The target is a DUF2267 domain-containing protein from Salinisphaera.

Target sequence: MPELGLATIDTSVQETNRWLDALMSELGTHDKQYAFQTLRAVLTTLRDRLPLDQCARFGAQLPLLIRGLYYEGFVPADVPKKYRRADEWRQAIARAGTHIGAEQAGIASRAVFRVLDRELDAGLMNKIGESLPDDIHAVVLH

Starting minibinder sequence: SKLAKKIEELKSGADIDEVKAYFKELQAAIKALEKALNAYFKDPDDPDVQEKLKERVKSLAEAMGN

All structures here are computed, and the effect of each change on binding is a prediction rather than a measurement.

The first candidate mutates the binder with L3I, L37Y, A61L and E62I, and is strongly disfavored by the calculation. Tyr37 keeps leucine's contacts with target Phe36 and Leu65, reaches Thr16 and hydrogen-bonds to Asn17. Ile3 still meets target Tyr71, Leu61 adds Leu4, and Ile62 grazes Pro2. However, binder Leu10 and Val19 lose hydrophobic contacts elsewhere, so the added bulk may shift the helices.

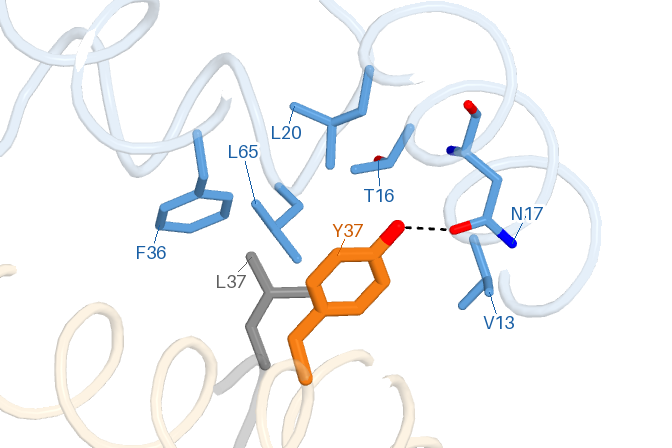
L37Y near target Thr16, Asn17, Phe36 and Leu65, with the old side chain gray, the new one orange and target residues blue. The close-ups each come from a single predicted structure, whose polar contacts are dashed; the description keeps to bonds found in a majority of the models.

Pairing F41Y with A61L is predicted to weaken binding severely, leaving no reliable placement for the binder. Its original Phe41 lies against target Leu20, Lys32 and Phe36, and Ala61 against Leu64. Both replacements need more room, which these sites may lack.

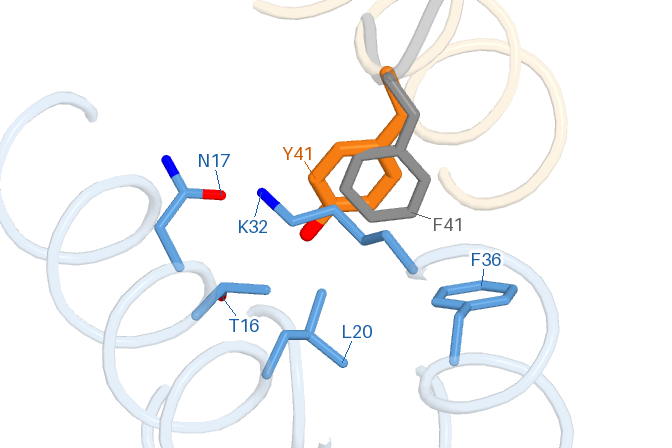
F41Y beside target Leu20, Lys32 and Phe36.

F23W, E34L, F41E and A61M together are predicted to be very damaging. The complex is too uncertain to read contacts from. Plausible costs are a charge where binder Phe41 covers a largely nonpolar patch, and a larger ring where Phe23 fits against target Tyr71, Phe74 and Pro76.

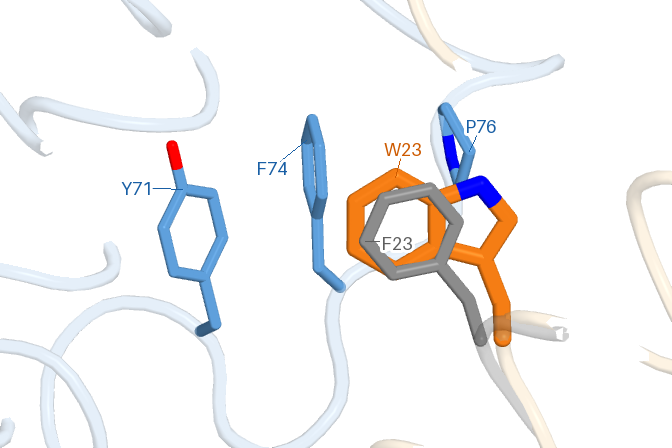
F23W with target Tyr71, Phe74 and Pro76.

The calculation heavily disfavors L33E with L37F. Phe37 adds target Thr16 to leucine's contacts, while Glu33 stays against target Leu65, where a carboxylate is probably a poor substitute for a hydrocarbon. Binder Leu10, Val19 and Val57 each lose a hydrophobic contact.

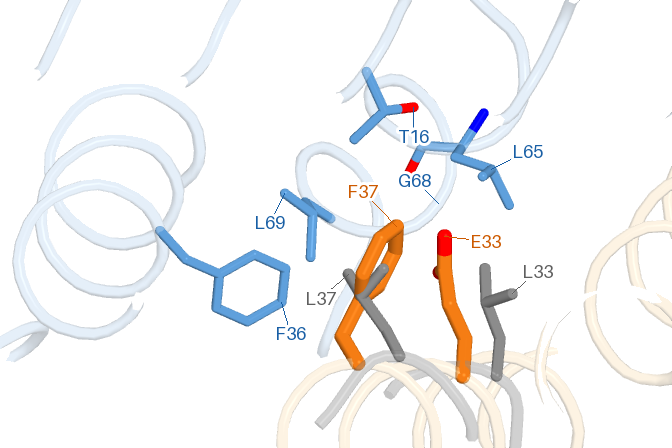
L37F and L33E near target Thr16, Phe36 and Leu65.

A candidate with F23Y and L37V is predicted to diminish binding sharply, and its position on the target is uncertain. The shorter valine may fail to reach target Phe36 and Leu65, while Tyr23 brings a hydroxyl to a site that held a plain aromatic ring.

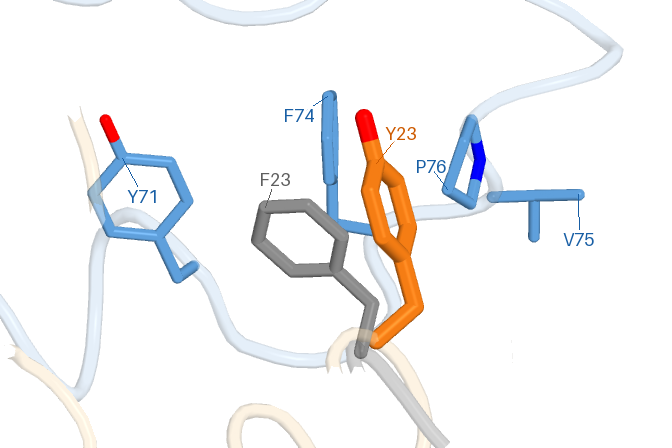
F23Y, laid onto the parent's pose, beside target Tyr71, Phe74 and Pro76.

L53Y plus M64Y is also predicted to be highly damaging. Binder Leu53 normally touches target Val13, and Met64 lies along target Arg67. Rigid rings may fit less easily there, but no dependable complex emerges to show it.

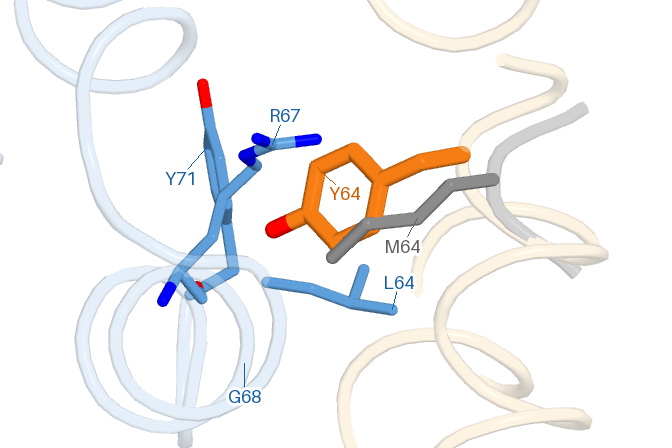
M64Y, laid onto the parent's pose, near target Leu64, Arg67 and Tyr71.

The combination F23Q, I30L, E34R and E62Y is predicted to weaken binding greatly. Gln23 trades aromatic packing for a hydrogen bond to the backbone of target Phe74. Arg34 pairs with target Glu72 but faces the like-charged Arg40, reversing the glutamate's situation. Leu30 preserves its contacts and Tyr62 reaches target Met1. Losing the ring at 23 is a likely cost, though it is not isolated.

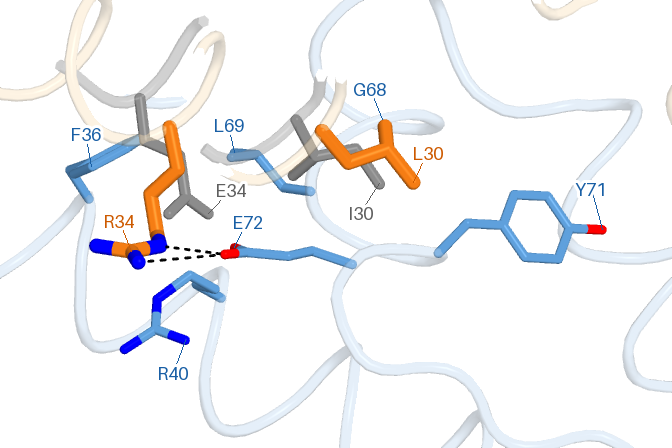
E34R and I30L near target Arg40, Leu69, Tyr71 and Glu72.

E34I with K54R is favored by the calculation, and this candidate becomes the parent sequence. Binder Glu34 had a salt bridge to target Arg40 but sat close to Glu72. Isoleucine gives up both the attraction and the repulsion, resting against target Phe36, Arg40, Leu69 and Glu72. A neutral side chain may suit a site flanked by opposite charges. Arg54 keeps lysine's contact with target Ile9 and salt bridge to Asp10, and adds Leu6. Either mutation could account for the gain.

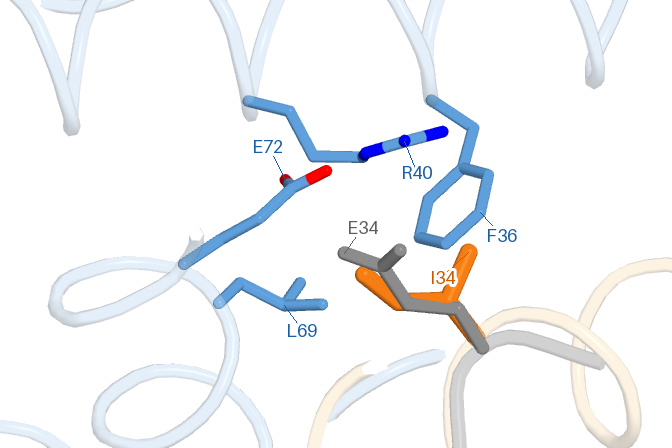
E34I among target Phe36, Arg40, Leu69 and Glu72.

K2R, L10A, A14E and Q27N are together predicted to boost binding, and all four enter the parent sequence. Ala10 keeps only target Pro76 of leucine's partners, while binder Ile7 picks up the released Leu52 and Lys11 gains contact with target Asp53. Asn27 retains the hydrogen bond to the backbone of target Gly73 but drops the one to Tyr71. Arg2 and Glu14 make no lasting contact. Smaller side chains may let the first helix settle differently, though the contacts do not clearly explain the gain.

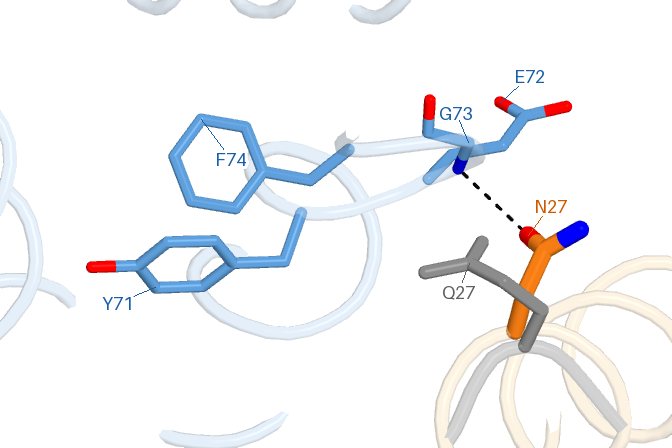
Q27N beside target Tyr71, Gly73 and Phe74.

Adding L3Y, A10I, N38T and N66V is predicted to diminish binding. Tyr3 gains a hydrogen bond to target Arg67, and Ile10 reaches Leu52. Against that, Thr38 loses asparagine's hydrogen bond to target Gln33 and only skims Phe36, and binder Lys11 loses packing against target Asp53. Val66 makes only glancing contacts. The losses apparently outweigh the additions.

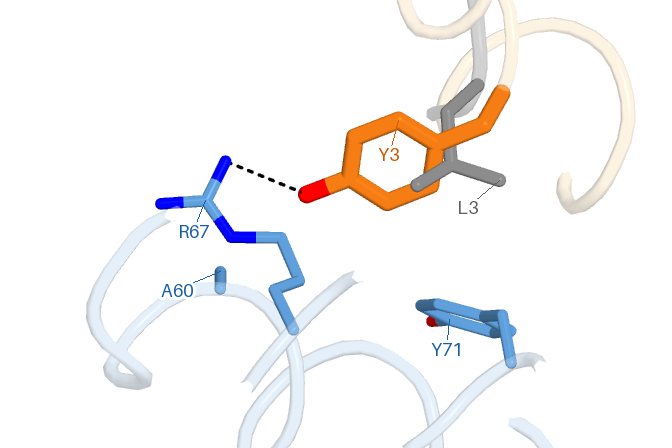
L3Y near target Arg67 and Tyr71.

A large weakening of binding is predicted for I7T, K11T, N27G and L60S. Thr7 hardly reaches target Leu52 and Ala56, and Thr11 forfeits the salt bridge to Asp53. Gly27 loses the bond to target Gly73, while Ser60 leaves Leu64, Leu65 and Gly68. Shortening these side chains removes support from every binder helix at once.

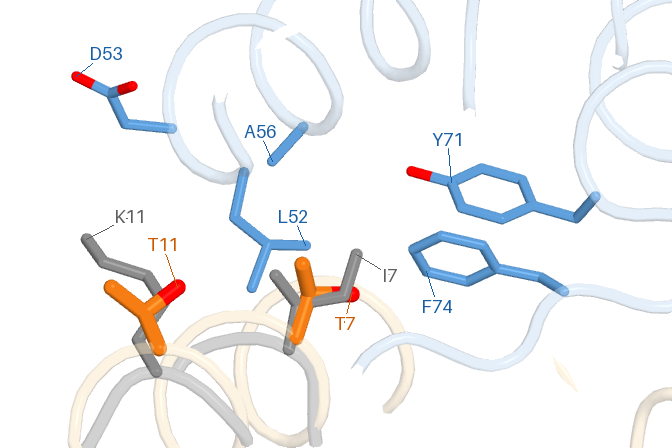
I7T and K11T near target Leu52, Asp53 and Ala56.

I30W with G65Y is strongly disfavored by the calculation. Trp30 keeps target Tyr71 and Glu72 but loses Gly68, and Tyr65 reaches target Met1 and Pro2. Glycine allows a close approach to the target helix, which isoleucine may exploit better than a broad ring. Contacts at the target's probably mobile terminus evidently do not compensate.

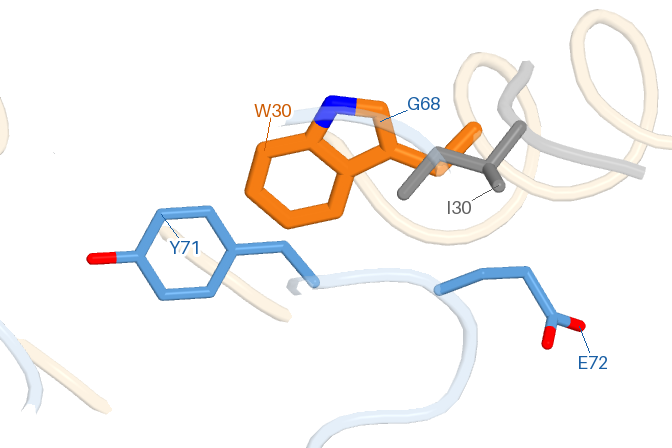
I30W beside target Gly68, Tyr71 and Glu72.

The candidate carrying I7V, L26I, I34R and Y40F is predicted to be very damaging. Arg34 again pairs with target Glu72 while facing Arg40, and gives up Phe36 and Leu69. Phe40 lacks the hydroxyl that bonded to target Asn17 and also leaves Val13. Val7 and Ile26 both fall short of target Tyr71. The new salt bridge seems a poor return for these losses.

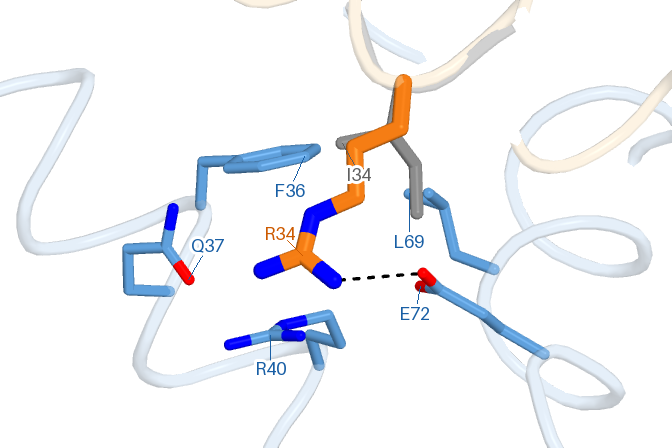
I34R near target Phe36, Arg40, Leu69 and Glu72.

I30R and R54H are predicted to diminish binding greatly. Arg30 forms a salt bridge with target Glu72 but leaves Tyr71, and neighboring binder Ile34 loses Arg40 and Glu72. His54 replaces the salt bridge to target Asp10 with a hydrogen bond and no longer reaches Leu6. Here too, a bridge to Glu72 comes with less packing.

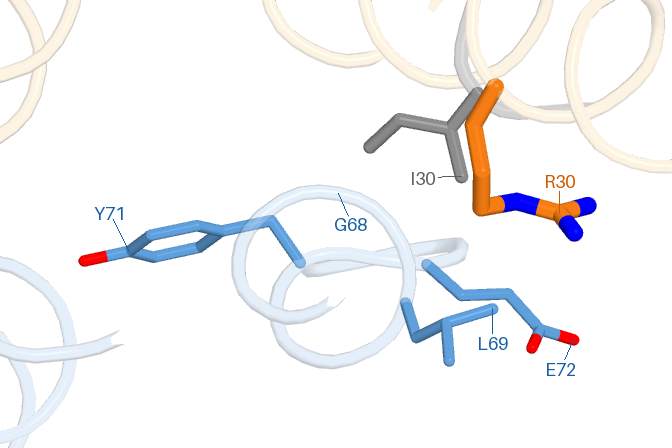
I30R beside target Gly68, Tyr71 and Glu72.

The calculation disfavors K11R, I34M, F41Y and M64F. Arg11 loses the salt bridge to target Asp53. Met34 lies against target Gly68 and Leu69, away from Phe36 and Arg40. Tyr41 also leaves target Phe36 and hydrogen-bonds to Asn17, while binder Tyr40 loses its own bond to that residue, suggesting competition. Phe64 adds target Leu64 and Tyr71, without rescuing the candidate.

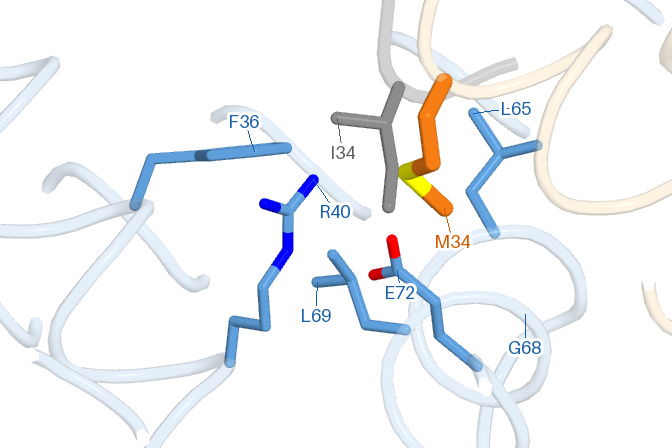
I34M near target Phe36, Arg40, Gly68 and Leu69.

L3R with N38K is predicted to weaken binding substantially. Arg3 abandons leucine's contact with target Tyr71, as does binder Ile7. Lys38 still touches target Phe36 and has a backbone hydrogen bond with Gln33, but brings a positive charge near Arg40. Both lost packing and repulsion may contribute.

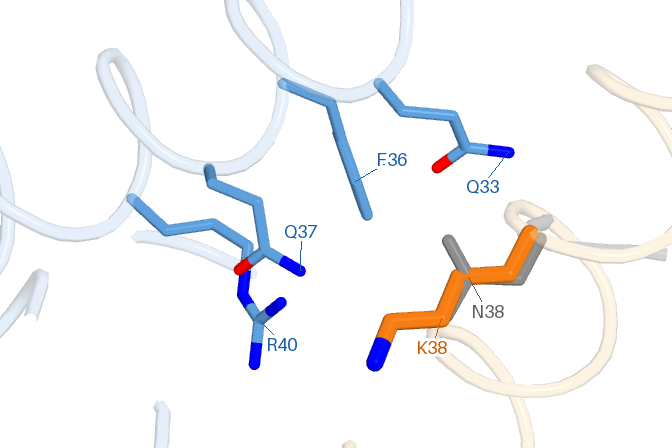
N38K near target Gln33, Phe36 and Arg40.

I7F, N27Q, A61K and M64G are heavily disfavored by the calculation. Phe7 gains target Cys55 and Phe74 at the expense of Tyr71, and Gln27 restores the bond to the Tyr71 backbone. On the third helix, Lys61 leaves target Leu64 and Gly64 loses Arg67. Those losses, along with glycine's tendency to loosen helices, could explain the result.

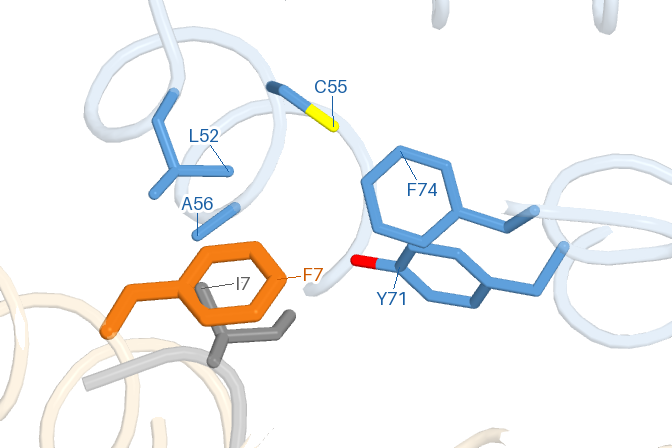
I7F among target Leu52, Cys55, Ala56, Tyr71 and Phe74.

Combining F23L, I30T, L37S and Y40H is predicted to be severely damaging, with no trustworthy binding arrangement. All four shrink side chains along the binder's second helix, and three become more polar. This probably erodes the nonpolar face that meets target Val13, Phe36, Tyr71 and Phe74.

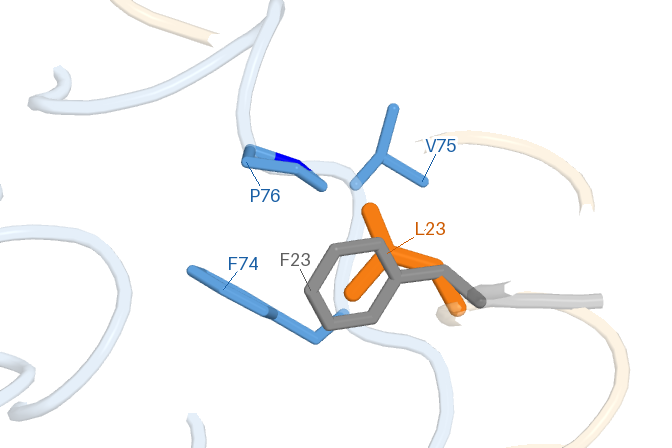
F23L, laid onto the parent's pose, near target Phe74 and Pro76.

L3I, F23Y, L33M and Y40F are predicted to weaken binding. The first three keep their target partners, but Phe40 again loses the hydrogen bond to target Asn17. Binder Leu60 also slips away from target Leu64 and Gly68. These losses may matter more than the hydrogen bond gained between binder Asn66 and target Arg67.

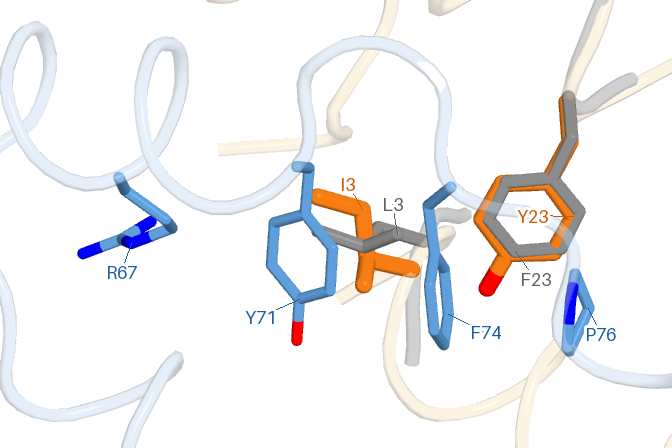
F23Y and L3I near target Tyr71, Phe74 and Pro76.

The best design is the parent sequence carrying K2R, L10A, A14E, Q27N, E34I and K54R. It is strongly favored over the start by the calculation, and its interface is modelled with confidence.

Final sequence: SRLAKKIEEAKSGEDIDEVKAYFKELNAAIKALIKALNAYFKDPDDPDVQEKLRERVKSLAEAMGN

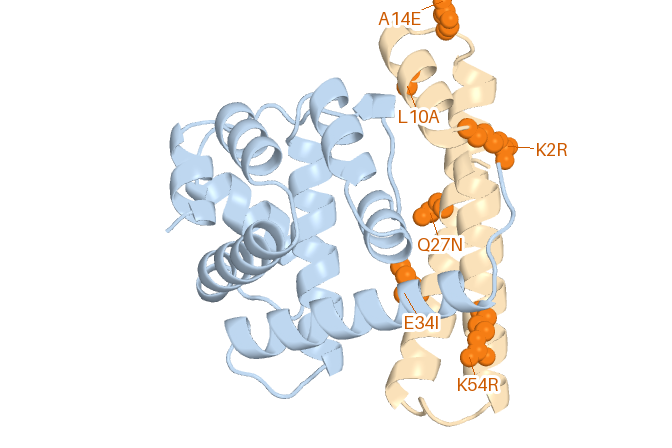
The final complex, with the target pale blue, the binder pale orange and side chains that differ from the start as orange spheres.

Every candidate combines mutations, so preferences at single positions are inferences. The predictions favor a largely hydrophobic second helix: Phe23 against target Phe74 and Pro76, Ile30 over Gly68 and Tyr71, Leu33 on Leu65, and Leu37 and Phe41 around Phe36. Position 34 appears best served by a neutral, branched side chain between target Arg40 and Glu72. The flanking helices add nonpolar support, with binder Leu3 and Ile7 at target Tyr71, and Val57, Leu60 and a small Ala61 around target Leu64 and Leu65. Binder Leu53 covers target Val13 and Met64 lies along Arg67, while alanine suffices at position 10.

The favored polar contacts join binder Lys11 to target Asp53, Arg54 to Asp10, Asn27 to the Gly73 backbone, Asn38 to Gln33, and Tyr40 to Asn17. The predictions argue against bulkier residues at binder positions 30, 37 and 61, positive charge near target Arg40, and small or charged replacements in the hydrophobic face. Candidates that gain a salt bridge or hydrogen bond while giving up existing packing are generally disfavored.